Engineer: A tryptophan sits on a helix at the heart of this site, on UPF0235 protein A7316_07845 from unclassified Candidatus Altiarchaeales. Our binder is a 92-residue minibinder.

Target sequence, possibly one domain of the protein: MYKCFRESKDGCVVEIEVVPNSKSFKIGYNESSERLRVRVKAPAVKGKANKAVAKALSGLLNAKCEIVAGNLSKKKTVLVRDCDVWEVIKSIRASLEKI

Starting binder: SPKEAELARLFAKLSPAQQKKINRIFSRHFKNFQDLLEANPGISDDEALRRFAEAAAKEVEKNQGDPFFAEVLRREFEMLKEFLRESLAAQR

Here is the predicted structure of the unmutated complex.
């Protein structure tokens, strides 16, 4: 799981994969892709999934999250602004333990 | 977990400046661990974790002038070490 997290000058970078059209917001980890799996209710149309992912992660992490790569792909790179990598990891781990 | 919940309560008692200091220290040690693995693809999990623990012990020693801060720091290192161990084991 550690491979999906990197420090950046602007915060923490997280490598994710998005699963749209899900019944609820959920966070998991895909060992095969080495990416955080993010399930959202929004459909994969006109950036709705991207907006839903950014909003849900921002709420979870209490920080501004933006997609910085992979806008047209399920495999995306997210910047968590102004957060240290360790505080992001702690928050993600706490969310995974609830699932 | 109860252990993680207790640590979160202790962490919350630190000043905002001390909380930020811990998060920055751990981001640095996390990055150093990632850099170690990338530079040494043949290193065993045990040796990598041993080097992590050695660096963590030195960081705690530097901060023993504030015993409460040092104790929170030590427990945060234990949590990070366990995260790294689990992450390495899952890649097997």
């Amino acid at each position: 799981m550690y491979k999906c997290f990197r420090e950046s000058k602007d915060g923490c970078v997280v490598e994710i994969e998005v699963v749209p059209n899900s019944k609820s917001f959920k966070i998991g980890y895909n060992e095969s892709s080495e990416r955080l799996r993010v399930r959202v209710k929004a459909p994969a149309v006109k950036g709705k999934a991207n907006k839903a992912v950014a909003k849900a992660l921002s709420g979870l992490l209490n920080a501004k999250c933006e997609i910085v790569a992979g806008n047209l792909s399920k495999k995306k790179t997210v910047l968590v602004r102004d957060c240290d990598v360790w505080e992001v990891i702690k928050s993600i781990r706490a969310s995974l333990e609830k699932i | 977990s109860p252990k993680e919940a207790e640590l979160a309560r202790l962490f919350a008692k630190l000043s905002p400046a001390q909380q930020k200091k811990i998060n920055r220290i751990f981001s640095r040690h996390f990055k150093n661990f990632q850099d170690l693995l990338e530079a040494n693809p043949g290193i065993s999990d045990d040796e990598a974790l041993r080097r992590f623990a050695e660096a963590a012990a030195k960081e705690v020693e530097k901060n023993q002038g504030d015993p409460f801060f040092a104790e929170v720091l030590r427990r945060e290192f234990e949590m990070l070490k366990e995260f790294l161990r689990e992450s390495l084991a899952a890649q097997r």

How do they fit together?

Analyst: All structures and binding outcomes here are computed, not measured. The binder's second and fourth helices surround that tryptophan, target W86, with F26, M79 and L80. Binder F30 and F83 cover a hydrophobic patch including target Y2, F5 and I89, and salt bridges reach target D84, K90 and R93. Each step is compared with the reference, the best design so far.

Engineer: What does F52->Q/E61->A do to the binder?

Analyst: It comes out ahead in the prediction and becomes the reference. Both positions lie in the third helix, without lasting target contact before or after. The contacts don't explain the gain, and neither edit can be credited alone.

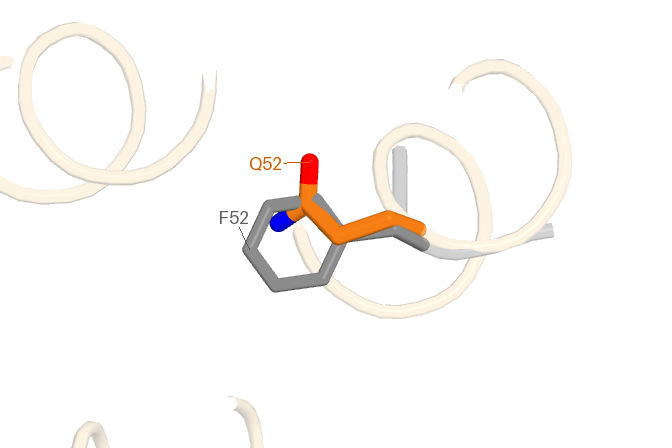
F52->Q, with no target residue near enough to draw; close-ups show the old side chain in gray, the new in orange and target residues in blue. Throughout, dashed lines are the polar contacts of just the one model drawn; the discussion ignores those that don't recur across predictions.

Engineer: And R24->N, in the second helix?

Analyst: Predicted affinity falls sharply. Arginine and asparagine both only graze target D84. Losing a positive charge near that acid may matter, but the contacts don't account for so large a drop.

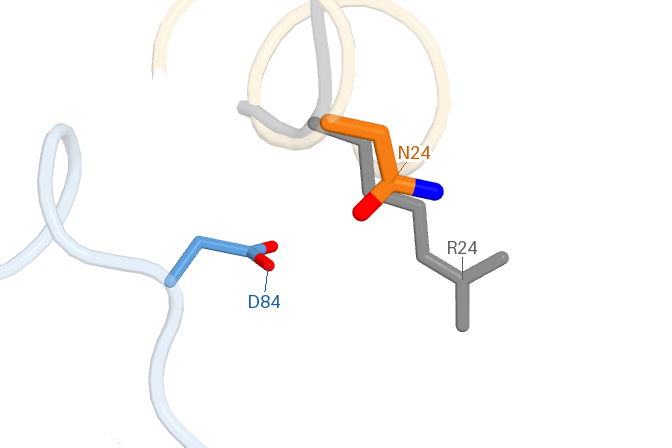
R24->N beside target D84.

Engineer: What about E76->F, in the fourth helix?

Analyst: It comes out far behind in the prediction. The glutamate forms a salt bridge with target K90, which phenylalanine cannot do. The variant has no reliable placement on the target, so the lost charge pair is only a likely cause.

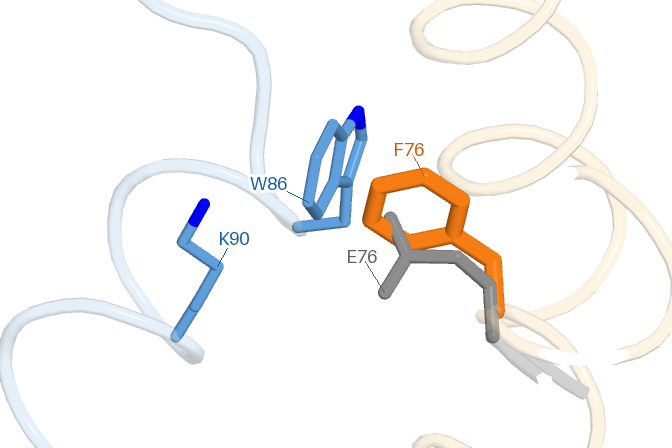
E76->F with target W86 and K90.

Engineer: How does E76->W/S87->Y fare?

Analyst: Predicted affinity decreases greatly, and the binding arrangement is uncertain. The edits remove both the bridge to target K90 and a small fourth-helix serine that lies against target Y2 and hydrogen-bonds to its backbone. Either loss could contribute.

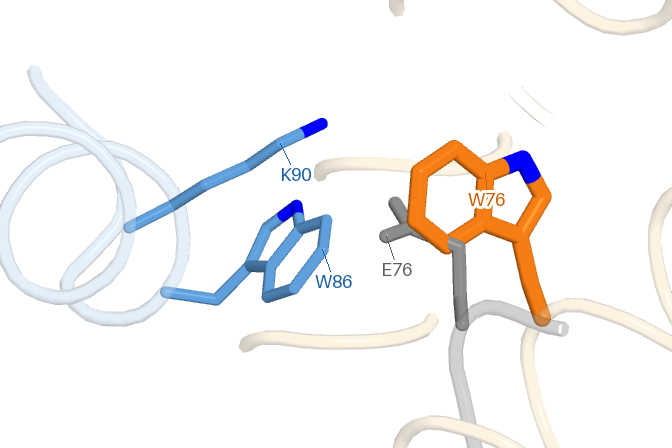
E76->W with target W86 and K90.

Engineer: What happens with Q64->R, in a loop?

Analyst: Predicted affinity is essentially unchanged, so the reference stays. Neither side chain keeps hold of the target. Elsewhere, binder E38 loses a salt bridge to target R6, apparently at little cost.

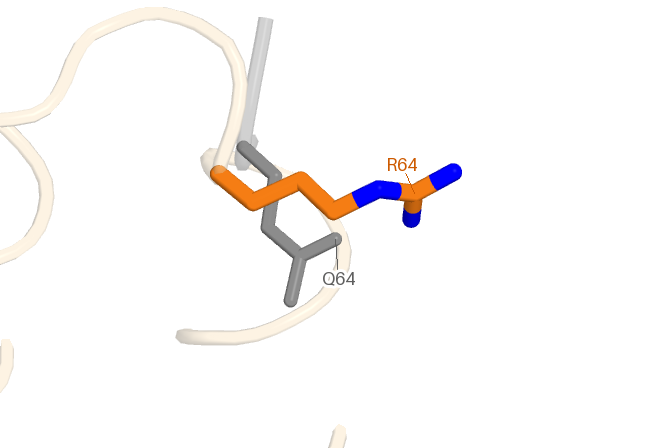
Q64->R, with no target residue within drawing range.

Engineer: And E76->K/S87->D?

Analyst: The pair is predicted to destabilize the complex severely. No dependable structure emerges, but lysine would put a like charge near target K90, and aspartate would bring a charge against target Y2. Both seem unfavorable, though their effects can't be separated.

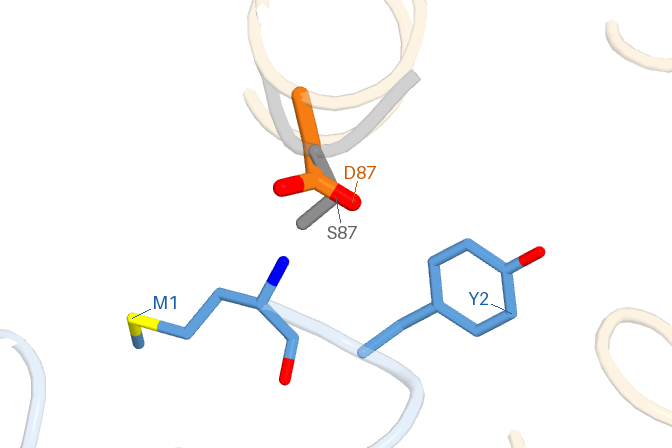
S87->D with target M1 and Y2, the variant overlaid on the earlier design's pose.

Engineer: What does Q64->R/S87->V give?

Analyst: A steep fall in predicted affinity. Since Q64->R is neutral alone, suspicion rests on valine, which still touches target Y2 but has no hydroxyl, and the hydrogen bond to that backbone disappears. Despite some new packing elsewhere, binder E4, F30 and L37 lose their contacts with target R93, F5 and Y2, respectively.

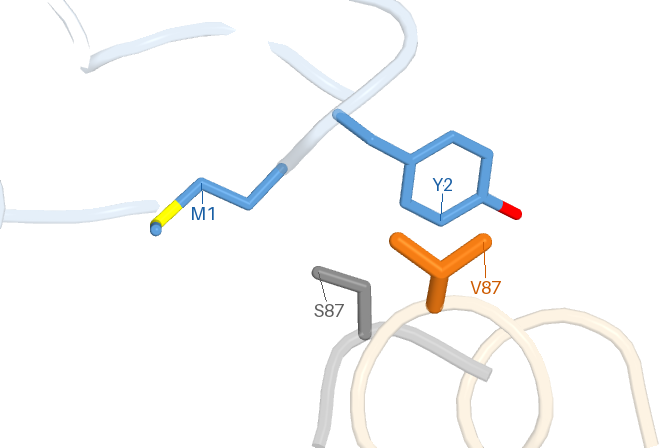
S87->V beside target M1 and Y2.

Engineer: How about F77->H, in the fourth helix?

Analyst: It comes out far ahead in the prediction and joins F52->Q/E61->A in the reference. Neither ring has a persistent target contact. Elsewhere, the backbone of binder S1 gains a hydrogen bond to target E97, binder K31 meets target E7, and the neighboring binder E76 now packs against target K90. The smaller, more polar ring may let the helices settle differently, an indirect effect.

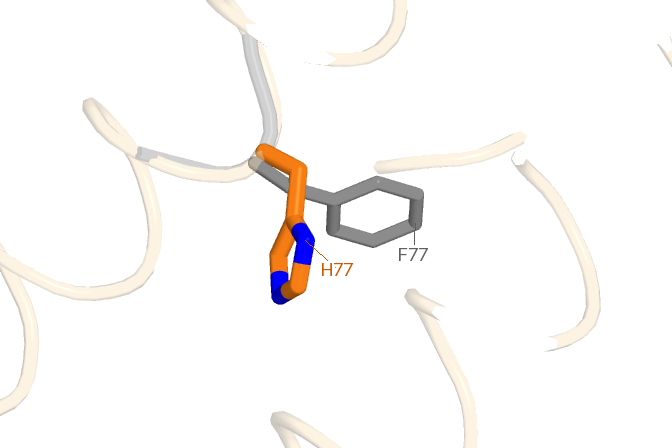
F77->H, with no target residue close enough to show.

Engineer: What follows from K20->N, in the second helix?

Analyst: It comes out level in the prediction and isn't kept. Lysine forms a salt bridge with target D84, whereas asparagine just brushes it. That bridge seems dispensable, perhaps because water competes for both charges.

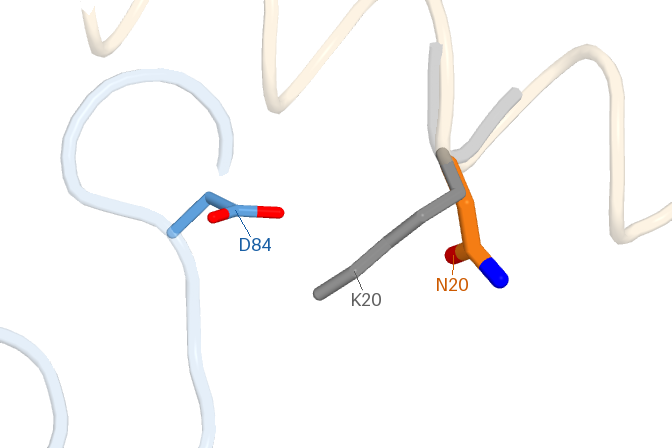
K20->N next to target D84.

Engineer: And E76->L/A90->V, both in the fourth helix?

Analyst: Predicted affinity decreases sharply. In this reference, binder E76 hydrogen-bonds to target W86 as well as pairing with K90, and leucine maintains neither contact. Valine rests more fully on target E31 than alanine does, while binder S1 loses its bond to target E97. Earlier results point toward the missing glutamate, although valine isn't tested alone.

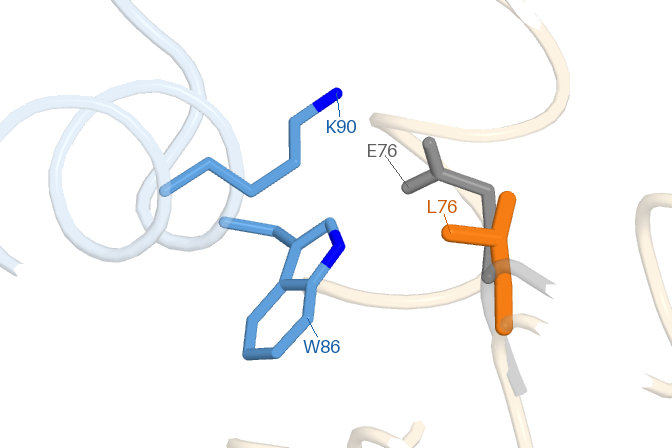
E76->L with target W86 and K90.

Engineer: What about E4->F/Q34->Y, in the first and second helices?

Analyst: It comes out behind in the prediction. Binder E4 bridges to target R93, though it also sits near the like charge of E97; phenylalanine has no lasting contact. Binder Q34 hydrogen-bonds to the backbone of target Y2 and F5, while tyrosine only packs against Y2, K3 and R6. Either polar loss could be responsible.

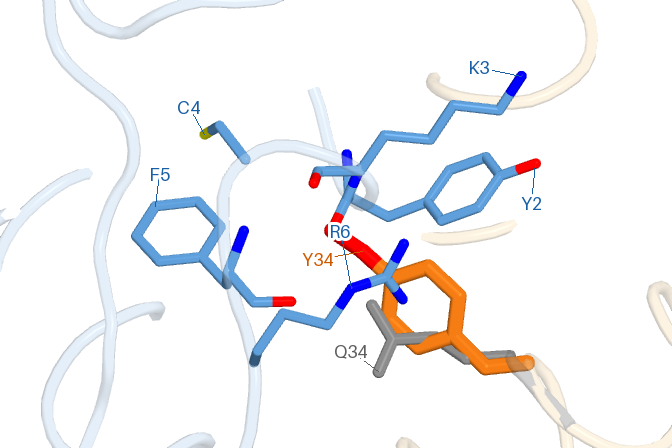
Q34->Y among target Y2, K3, C4, F5 and R6.

Engineer: And Q34->F by itself?

Analyst: Predicted affinity falls. The ring still lies against target Y2, but the backbone hydrogen bonds are gone, and binder K31 and L88 lose packing. New hydrogen bonds from binder N23 and Q91 don't compensate. Glutamine's amide can both donate and accept hydrogen bonds, which probably suits exposed backbone better than either aromatic does.

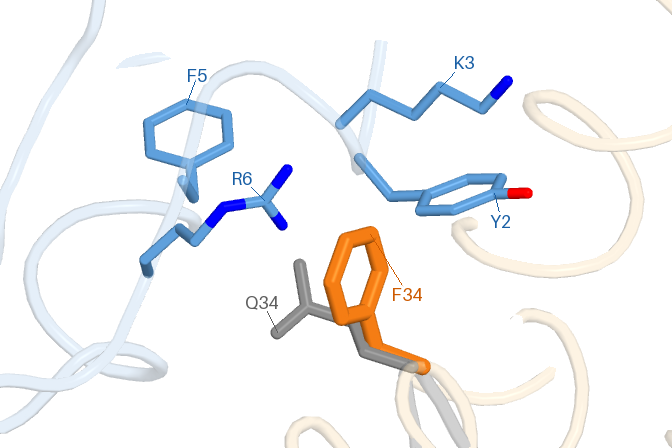
Q34->F with target Y2, K3, F5 and R6.

Engineer: What is the effect of E76->P?

Analyst: It is predicted to destabilize the complex greatly. Proline only skims target W86, replacing the glutamate's hydrogen bond and salt bridge with almost nothing. Binder M79 also leaves target K90, and binder E4 loses target R93. Proline may additionally distort the helix.

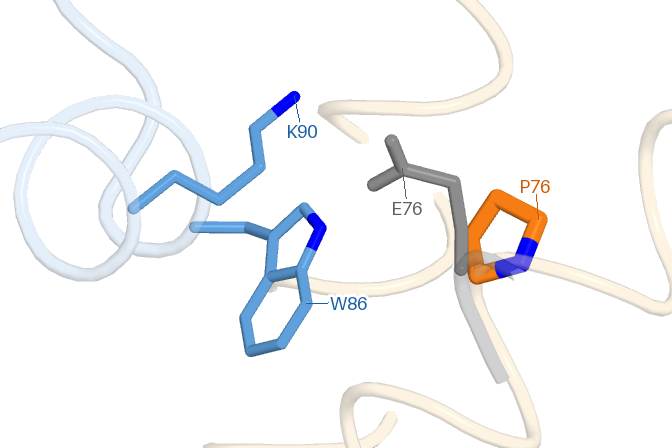
E76->P near target W86 and K90.

Engineer: How does F26->M/L84->K do?

Analyst: It comes out far behind in the prediction, with no trustworthy placement. The edits replace a second-helix ring lying against target W86 and put a charge where a fourth-helix leucine grazes target Y2. Poorer packing at the interface or within the binder is plausible, but I can't assign it to one edit.

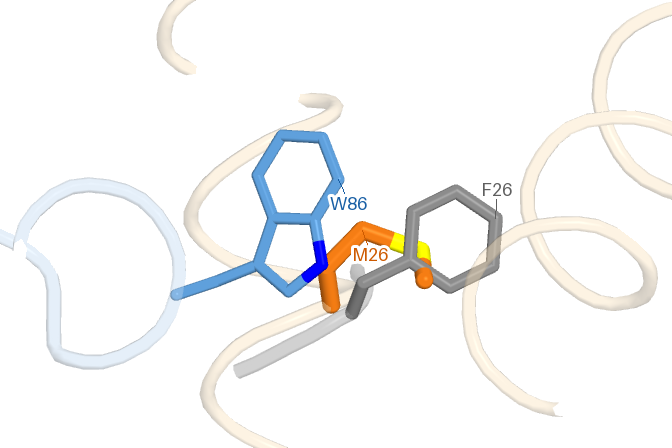
F26->M beside target W86.

Engineer: And Q91->L, near the binder's C-terminus?

Analyst: Predicted affinity holds about steady, and the reference is unchanged. Glutamine rests against target K3, and leucine against Y2 instead. This end of the helix seems to tolerate either contact.

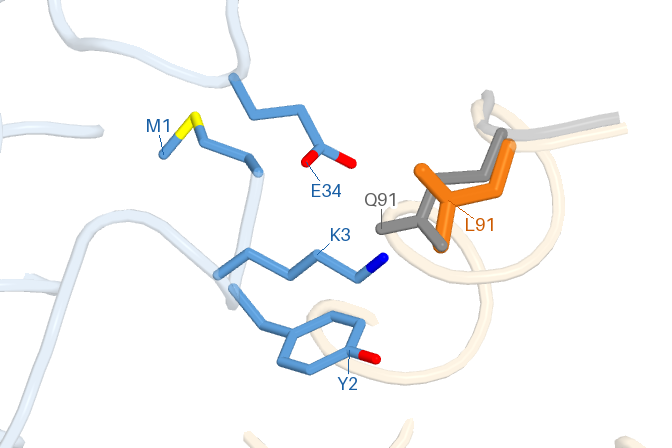
Q91->L with target M1, Y2, K3 and E34.

Engineer: What comes of Q34->H/E76->R?

Analyst: A large decrease in predicted affinity, with the complex too uncertain to read new contacts from. Histidine replaces the amide that binds the backbone of target Y2 and F5, and arginine reverses the charge facing target K90. Both could hurt, so this doesn't show how histidine alone would fare.

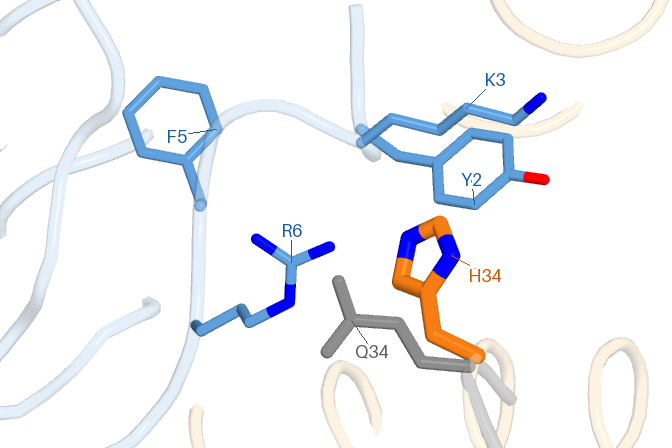
Q34->H with target Y2, K3, F5 and R6, the variant superimposed on the earlier design's pose.

Engineer: What about S87->I?

Analyst: Predicted affinity decreases. Like valine, isoleucine touches target Y2 without serine's hydrogen bond to the backbone. Binder Q91 gains contact with Y2, but binder L88 loses it, and binder F83 comes away from target Y2 and F5. The position appears to suit a small hydroxyl side chain that leaves its neighbors room.

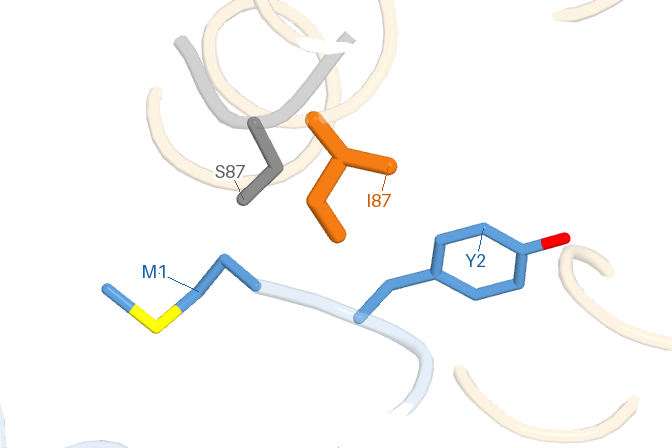
S87->I beside target M1 and Y2.

Engineer: And E76->W alone?

Analyst: Predicted affinity falls steeply. Tryptophan packs against target W86 and K90, but the hydrogen bond and salt bridge vanish, and binder M79 loses both of those partners. Every replacement tried here lacks the carboxylate, which suggests that packing cannot stand in for it.

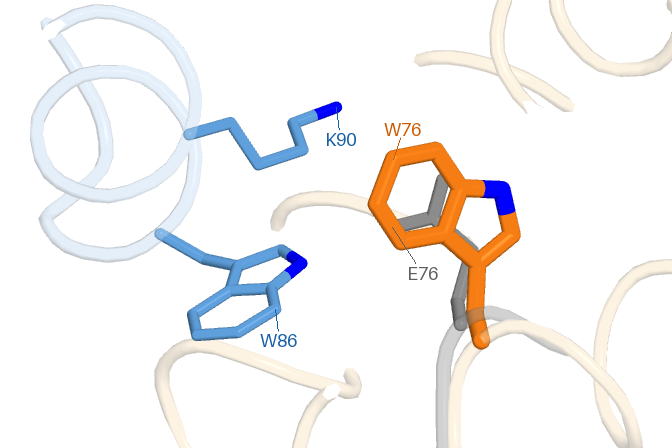
E76->W with target W86 and K90.

Engineer: What does E4->D/S27->K do?

Analyst: It comes out far behind in the prediction. Aspartate keeps the bridge to target R93. In the second helix, lysine gives up serine's hydrogen bonds to the backbone of target V85 and W86, instead touching E7 and V85 and pairing with D84. Binder K20 loses that same acid, and binder Q34 loses its bond to the backbone of target Y2. The long lysine is the likelier cause, though it isn't isolated.

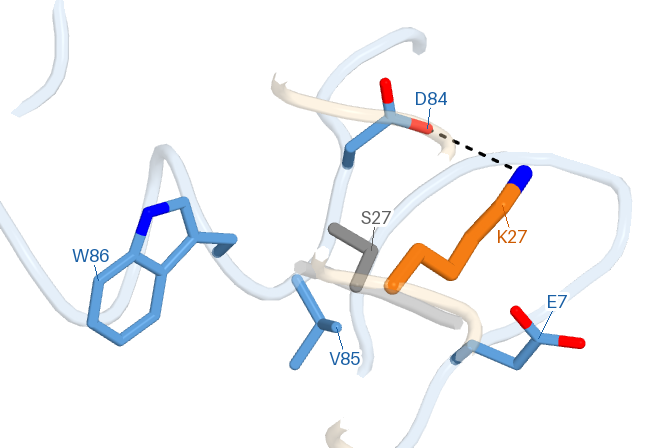
S27->K among target E7, D84, V85 and W86.

Engineer: Which design is best overall?

Analyst: The one carrying F52->Q/E61->A/F77->H. It comes out far ahead of the start in the prediction, with a confidently modelled interface, although none of the edited residues steadily touches the target.

Final binder: SPKEAELARLFAKLSPAQQKKINRIFSRHFKNFQDLLEANPGISDDEALRRQAEAAAKEVAKNQGDPFFAEVLRREHEMLKEFLRESLAAQR

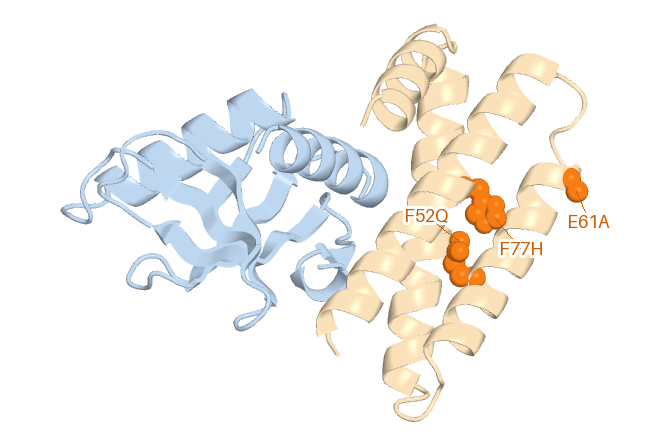
The whole final complex, with the target pale blue, the binder pale orange and side chains that differ from the start as orange spheres.

Engineer: So what does this target want from a binder?

Analyst: The predictions favor glutamate at binder position 76 most clearly, engaging target W86 and K90. They also favor polar side chains that meet the target's backbone: glutamine at 34, serine at 87 and, less certainly, serine at 27. Arginine at 24 is worth keeping, though its role is unclear.

Binder F26, M79 and L80 supply hydrophobic cover for target W86, and binder F30 and F83 do so for target Y2, F5 and I89, but none is tested singly. Binder positions 20, 64 and 91 tolerate the edits tried, and the predicted gains come from outside the contact surface, notably histidine at 77. The predictions argue against removing or reversing the charge at 76, and against trading backbone hydrogen bonds for bulk, even when the larger side chain makes new contacts.